Nanobody substitutions against the DNA/RNA-binding protein Alba

The site on Alba, here from a TACK group archaeon, poses a problem of mixed chemistry. Its helices expose methionine, leucine, valine and phenylalanine among polar and charged side chains, so a binder must cover nonpolar surface while leaving those polar groups with partners or access to water.

Target sequence: MSESSEAVILVGRKPTMNYVLATTMPLTEGKKVVLKARGRAISKAVDVAQVVTRRFIKEADIESINIGTEEGRVGQDGRPRSVSTIEITIAPKKGSKKK

Starting nanobody (VHH) sequence: EVQLVESGGGLVQPGGSLRLSCAASGRISDFNAMAWYRQAPGKGRELVAGIPQDGDIQYADSVKGRFTISRDNAKNTLYLQMNSLRPEDTAVYYCVAYRARDDDDSIEFGHTGEYWGQGTLVTVSS

A model of the two together, with the target as the first chain:
């Protein structure tokens, strides 16, 4: 069975640089990365994608961005909460800068 | 404002070891992450190892098990211990540090936060 060439990073409450390094390394190895985030973490996920592609591995591109809604758990008031989501796919550009 | 100075490079035979050091003029505990990159002649830079202030150390697959990144906050120094060196490890090695403000409204890495050393040459040949 072939190994997945895709790494999934769940962006949460850790410092942004933690996610930047965790994202950059698979990209330098030729793997795609999917950044996933919910709610307030969405802005951090966008920041991670930008820092990675602008500073850490400039050969990588943002391949796609998908936004959505996740129907969530019932809150303390007894009502279900919906939360916005994002998935950002970053692809490496290995071997293309000379061609 | 921040200066990074690498040392410890040199000529070494295959199978040998070197320890690279990166001395910082500021407190390294103030950086969000530090890393080692390398660049062989005529090739692009590649990330070799990264150490975030809080989180998991990262290594390229090509160096896992052979290289160890570490930091000593008291000495303001980042290290790369390189064991079992191979000719393909020949490169200029660069120390990099990142500082950023992180708040709800913005994060500005380019404005305040990317510092590179001048590099130290590692040559692995018989």
């Amino acid at each position: 069975m072939s190994e997945s060439s895709e790494a999934v990073i769940l962006v949460g409450r850790k410092p942004t640089m933690n996610y930047v390094l965790a994202t950059t390394m698979p990209l330098t190895e030729g793997k795609k990365v999917v950044l996933k985030a919910r709610g307030r973490a969405i802005s951090k996920a966008v920041d991670v994608a930008q820092v990675v592609t602008r500073r850490f591995i400039k050969e990588a591109d943002i391949e796609s961005i998908n936004i959505g809604t996740e129907e969530g758990r019932v809150g303390q008031d007894g009502r279900p909460r919906s939360v916005s989501t994002i998935e950002i796919t970053i692809a490496p550009k290995k071997g293309s800068k000379k061609k | 404002e921040v200066q990074l100075v690498e040392s410890g490079g040199g000529l070494v035979q295959p199978g040998g070891s070197l320890r690279l050091s990166c001395a910082a003029s500021g407190r390294i505990s103030d950086f969000n992450a530090m890393a080692w990159y390398r660049q062989a002649p005529g090739k692009g830079r590649e990330l070799v190892a990264g150490i975030p202030q809080d989180g998991d150390i990262q290594y390229a697959d090509s160096v896992k098990g052979r290289f160890t990144i570490s930091r000593d906050n008291a000495k303001n120094t980042l290290y790369l211990q390189m064991n079992s060196l191979r000719p393909e490890d020949t490169a200029v090695y660069y120390c990099v540090a990142y500082r950023a403000r992180d708040d709800d409204d913005s994060i500005e890495f380019g404005h305040t936060g990317e510092y590179w050393g001048q590099g130290t040459l590692v040559t692995v040949s018989s």

All structures and binding outcomes here come from a predictive model, and none is measured. Numbering runs sequentially along each chain and follows no antibody scheme. Each step modifies the parent, meaning the best design so far, and is compared with it. Residues belong to the binder unless labelled as the target's.

Step 1. Gln58Gly with Ile107Gly is predicted to weaken binding greatly. In the parent, Gln58 of CDR2 rests against target Leu21 and Ala22, and Ile107 of CDR3 against target Thr16 and Asp47. The variant cannot be placed reliably on Alba. Lost packing or looser loops could be responsible, but the substitutions are not separated here.

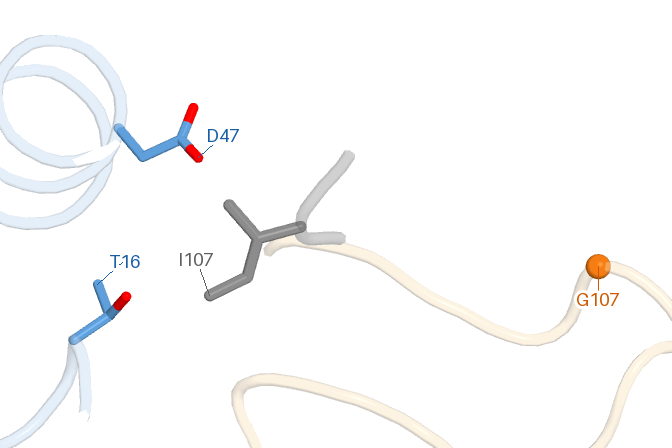
Ile107Gly near target Thr16 and Asp47, with the variant overlaid on the parent's pose, the old side chain gray, the new residue orange and target residues blue. The close-ups each come from a single predicted structure, whose polar contacts are dashed; only those that persist from model to model count as bonds in the text.

Step 2. Introduced together, Gly50Ser and Gly110Glu are a large improvement for predicted binding. Gly50 in CDR2 only grazes target Leu21 and Met25, whereas serine packs against that leucine. In CDR3, Glu110 loses glycine's faint contact with target Arg55. Leu47 gains a backbone hydrogen bond to target Thr28 and Tyr98 reaches target Leu21, while Ala33 and Gln58 lose packing on target Met17 and Leu21, respectively. Serine may fill a small gap, though neither substitution can take sole credit. Both carry forward.

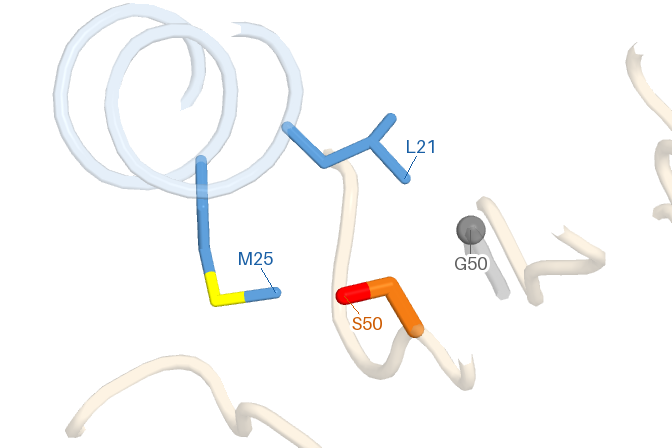
Gly50Ser beside target Leu21 and Met25.

Step 3. For Ala33Leu, the model expects binding to fall sharply. Ala33 in CDR1 lightly brushes target Met17 and Leu21, and with leucine no dependable bound arrangement emerges. The space there may be too small for a branched side chain.

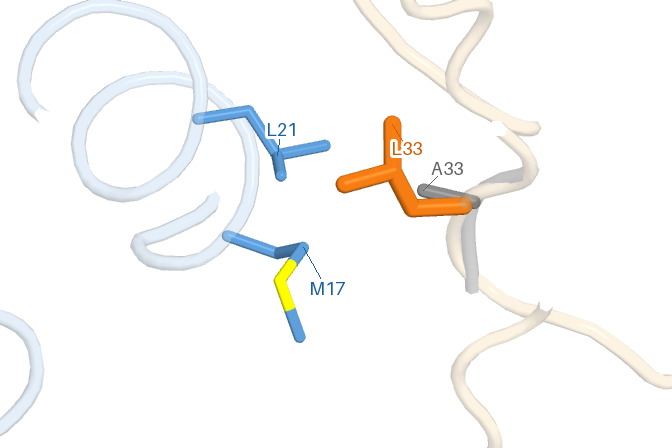
Ala33Leu near target Met17 and Leu21, with the variant overlaid on the parent's pose.

Step 4. Against Alba, the Tyr59Gln variant is predicted to perform worse than the parent. Either residue at this CDR2 position only skims target Met25, so the contacts do not explain the decline.

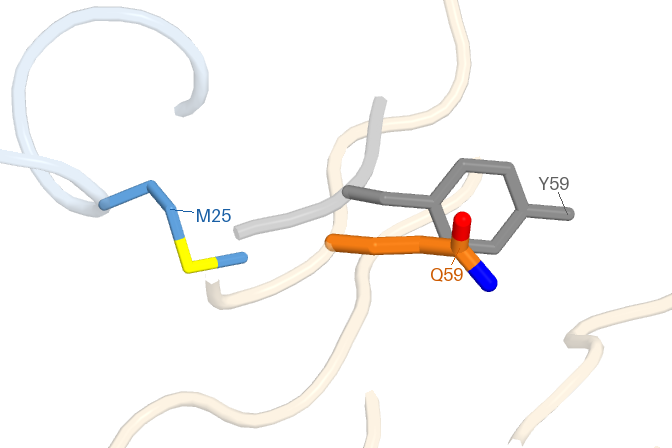
Tyr59Gln beside target Met25.

Step 5. Ala33Ile with Asp56His severely weakens computed binding. Isoleucine adds bulk beside target Met17 and Leu21. Histidine replaces a CDR2 aspartate that forms a salt bridge with target Lys14 and a backbone hydrogen bond to target Asn18. The model cannot settle on a complex, perhaps because of crowding, the lost charge pair or both.

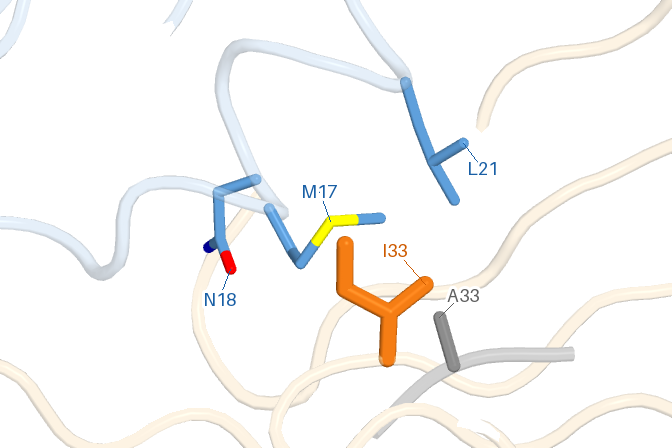
Ala33Ile with target Met17, Asn18 and Leu21.

Step 6. In this binder, Asn32Leu is a major setback for predicted binding. Both side chains at this CDR1 position lie against target Met17, but in the variant Ile107 loses its packing on target Thr16. That modest change does not readily account for so large a drop.

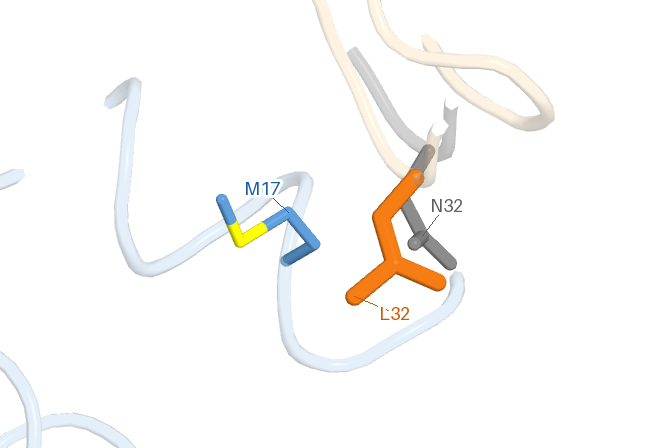
Asn32Leu beside target Met17.

Step 7. With Glu114Pro, binding is expected to fall. The CDR3 glutamate just reaches target Arg55, while proline keeps no stable contact. Gln58 gains hydrogen bonds to target Asn18, evidently without compensating. Removing a negative charge near the arginine, or constraining the backbone, may be the cost.

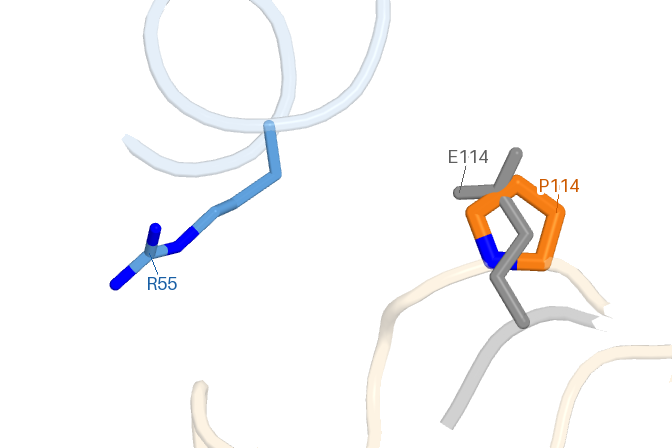
Glu114Pro near target Arg55.

Step 8. The His111Ile variant performs better than the parent in the prediction. Histidine at this CDR3 position has no lasting contact, but isoleucine nestles against target Met17, Arg55 and Phe56 and makes a backbone hydrogen bond to that arginine. Covering this largely nonpolar patch plausibly drives the gain. Elsewhere, Ser62 and Asp102 gain hydrogen bonds to target Glu29 and Thr16, respectively, Asp104 forms a salt bridge with target Lys44, and Ile107 leaves target Thr16. His111Ile joins the parent.

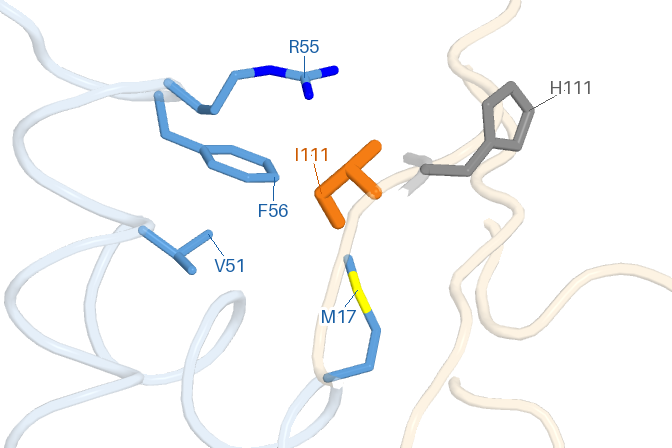
His111Ile among target Met17, Val51, Arg55 and Phe56, with the previous binder overlaid on the new pose.

Step 9. Ala33Leu, now made in the new parent, greatly weakens predicted binding. Leucine presses on target Met17, Asn18 and Leu21, where alanine makes little contact. However, Phe109 loses target Val20, and Ile111 loses its backbone hydrogen bond to target Arg55. Extra bulk in CDR1 appears to disturb the seating of CDR3.

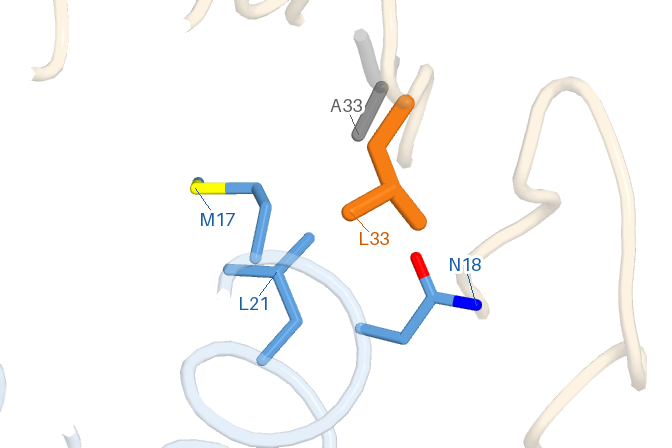
Ala33Leu with target Met17, Asn18 and Leu21.

Step 10. Introduced as a pair, Arg101Asp and Glu108Tyr are a neutral change for modelled binding. Neither CDR3 position engages Alba consistently before or after, which may explain the tolerance, although Asp102 loses a hydrogen bond to target Thr16. The parent stays as it is.

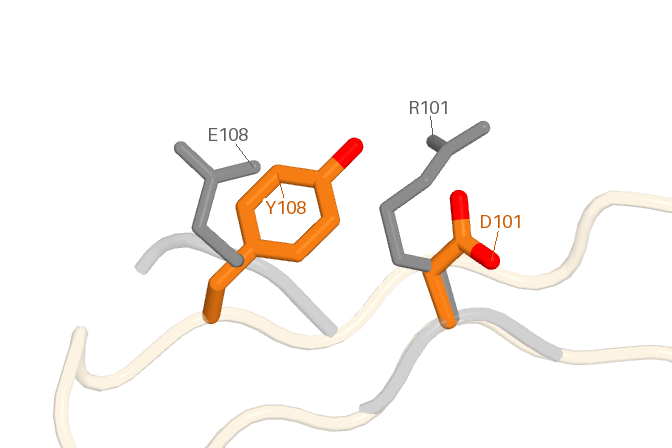
Arg101Asp and Glu108Tyr, with no target residue near enough to draw.

Step 11. For Ala33Val with Phe109Tyr, the model expects binding to fall steeply. Valine packs against target Met17 and Leu21. In CDR3, Phe109 covers target Thr16, Met17, Val20 and Val51, whereas tyrosine meets target Thr16 and Asp47. The backbone hydrogen bonds of Leu47 and Ile111 disappear, as does the Asp104 salt bridge. Either the bulk at 33 or the hydroxyl at 109 could be shifting the interface.

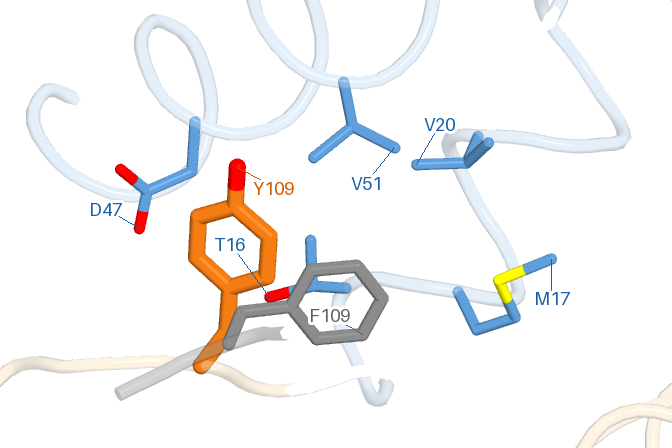
Phe109Tyr among target Thr16, Met17, Val20, Asp47 and Val51.

Step 12. Against Alba, the Ile107Gly variant is predicted to perform on par with the parent. Ile107 has no persistent contact in this parent, and glycine merely grazes target Asp47. This hints that Gln58Gly matters in step 1, although Ile107 does touch Alba in that earlier design. The substitution is not kept.

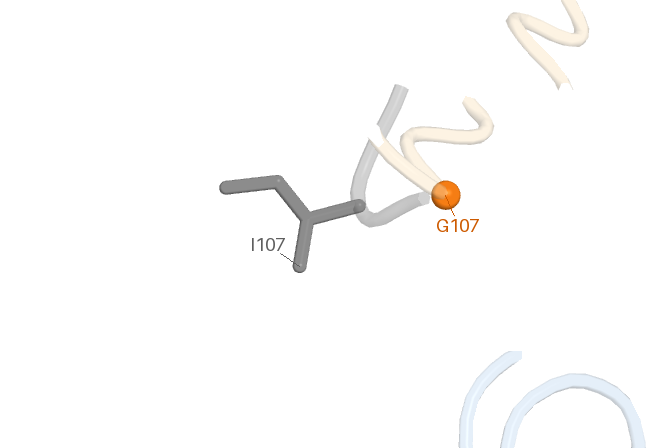
Ile107Gly, with no target residue within drawing distance.

Step 13. Ile111Phe weakens predicted binding. The ring still contacts target Met17, Arg55 and Phe56, but the backbone hydrogen bond to the arginine is gone. Also lost are the salt bridges from Asp104 to target Lys44 and from Glu114 to target Arg55, and Phe109's contact with target Val20. The patch seems to select for shape as well as nonpolar character.

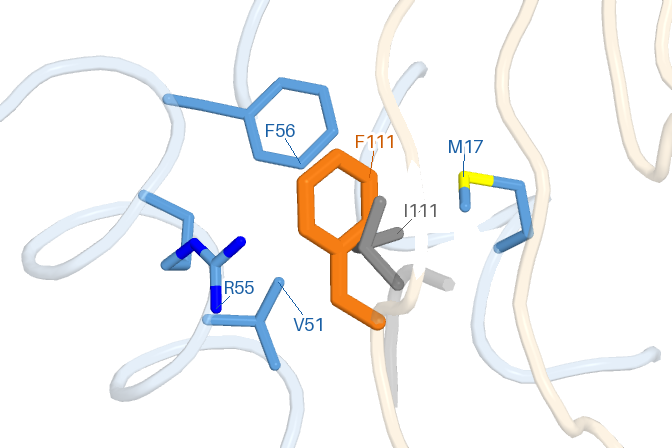
Ile111Phe among target Met17, Val51, Arg55 and Phe56.

Step 14. Together, Ile111Gln and Glu114Asp are a large setback for computed binding. Glutamine brings a polar amide to isoleucine's patch, and aspartate shortens the side chain that pairs with target Arg55. Either could hurt, and the modelled complex is too uncertain to supply new contacts.

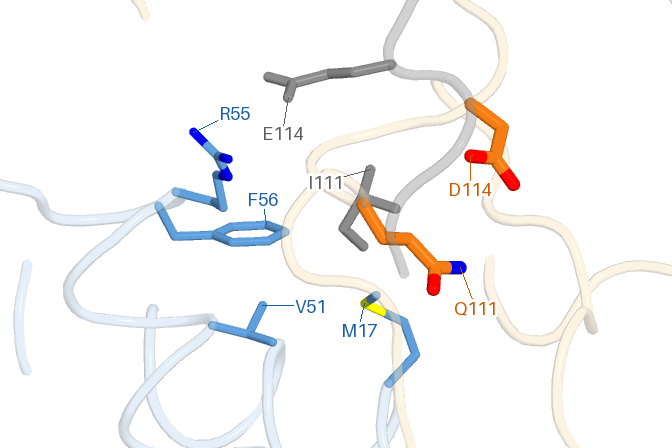
Ile111Gln and Glu114Asp with target Met17, Val51, Arg55 and Phe56.

Step 15. For Asp54Phe with Phe109Tyr, binding is expected to fall. Asp54 in CDR2 hydrogen-bonds to target Asn18, while phenylalanine only brushes target Pro15 and Asn18. Tyr109 retains target Thr16, Met17 and Val51 and hydrogen-bonds to the methionine's backbone, but misses target Val20. Ile111 loses target Met17, and the Asp104 and Glu114 salt bridges break. The hydroxyl may suit this surface poorly, though again it is not tested alone.

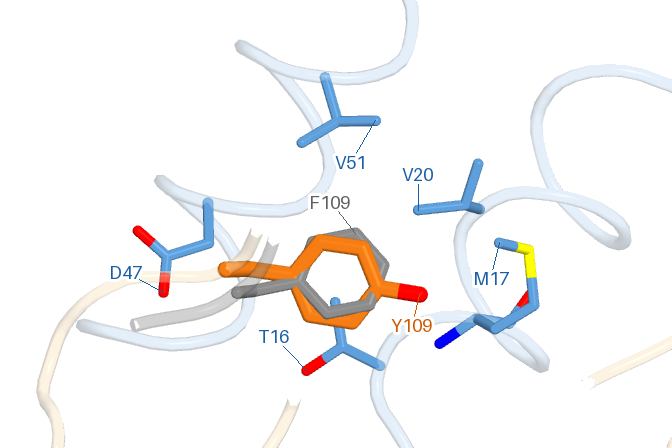
Phe109Tyr with target Thr16, Met17, Val20, Asp47 and Val51.

Step 16. In the model, the Asp102Ser variant performs about as well as the parent. The CDR3 aspartate packs against and hydrogen-bonds to target Thr16, which serine hardly reaches. The Asp104 salt bridge also goes, suggesting that these polar contacts add little net benefit, perhaps because water can replace them. The parent is retained.

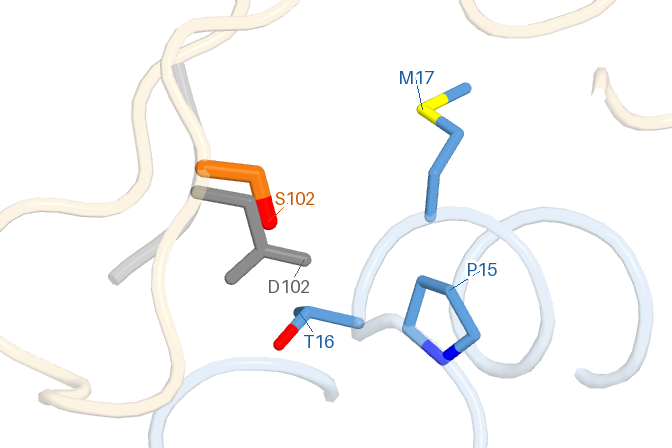
Asp102Ser near target Pro15, Thr16 and Met17.

Step 17. Asp56Lys with Gln58His is predicted to weaken binding substantially. Lys56 makes a backbone hydrogen bond to target Asn18 but gives up aspartate's packing and salt bridge with target Lys14. His58, like glutamine, lies against target Ala22 and Met25. The charge reversal is a plausible cause, but histidine's share is unknown.

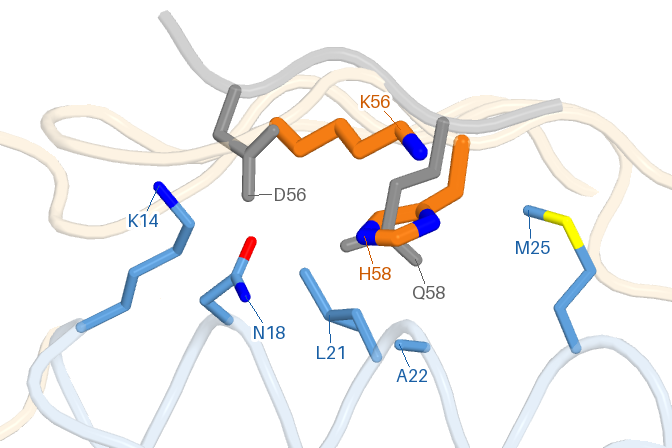
Gln58His and Asp56Lys with target Lys14, Asn18, Leu21, Ala22 and Met25.

Step 18. Introduced into this binder, Asp54Leu and Phe109Leu are a neutral change for predicted binding. Leu54 trades the hydrogen bond to target Asn18 for packing on target Pro15. Leu109 keeps target Thr16, Met17 and Val51, though not Val20. Ala33 settles onto target Met17 and Glu108 meets the like-charged target Asp47, while Pro52, Tyr98 and Asp102 give up some contact. Gains and losses may cancel, and neither substitution is kept.

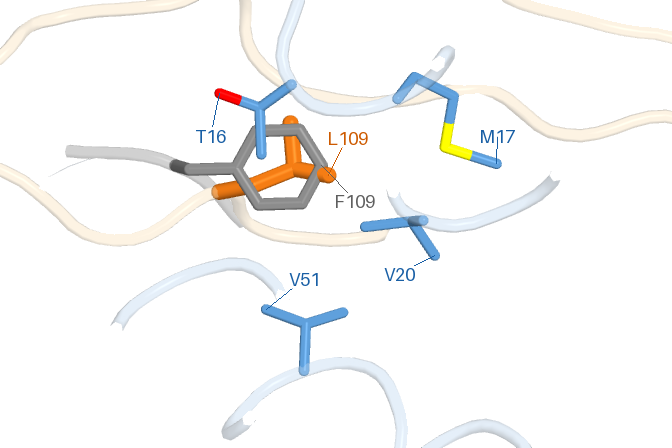
Phe109Leu among target Thr16, Met17, Val20 and Val51.

The best design overall is that of step 8, carrying Gly50Ser, Gly110Glu and His111Ile. It is predicted to bind far better than the starting nanobody, and its interface is modelled with confidence.

Final sequence: EVQLVESGGGLVQPGGSLRLSCAASGRISDFNAMAWYRQAPGKGRELVASIPQDGDIQYADSVKGRFTISRDNAKNTLYLQMNSLRPEDTAVYYCVAYRARDDDDSIEFEITGEYWGQGTLVTVSS

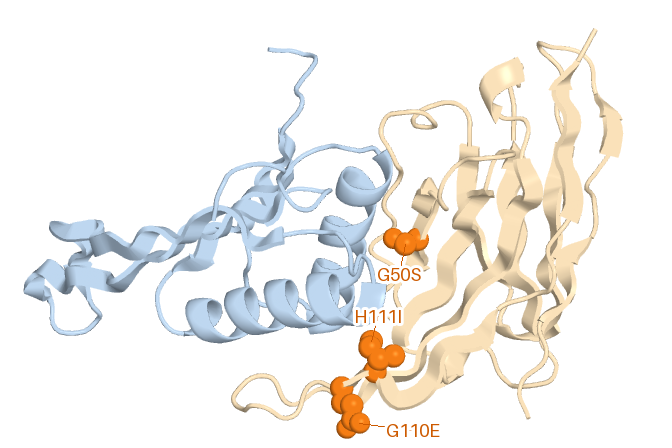
The whole final complex, with Alba pale blue, the nanobody pale orange and the side chains that differ from the start as orange spheres.

The predictions favor a binder that covers the nonpolar surface around target Met17 and Leu21 with side chains of matching size. The clearest case is position 111, where isoleucine outperforms both histidine and phenylalanine against target Met17, Arg55 and Phe56. Position 109 appears to suit a nonpolar residue, phenylalanine or possibly leucine. Ser50, favored in combination with Glu110, joins Leu47 and Tyr98 on target Leu21.

Around this core, the predictions favor keeping Asp56 opposite target Lys14 and Glu114 opposite target Arg55, although the evidence comes from paired substitutions and a proline. They also favor retaining Asn32, Tyr59 and, less certainly, Gln58. Positions 101, 102, 107 and 108 tolerate the substitutions tried in the final parent.

The most consistent predicted liability is bulk at position 33, where every variant with a residue larger than alanine fares far worse. Tyrosine at 109, glutamine at 111 and lysine at 56 also look best avoided, though each appears only alongside another substitution.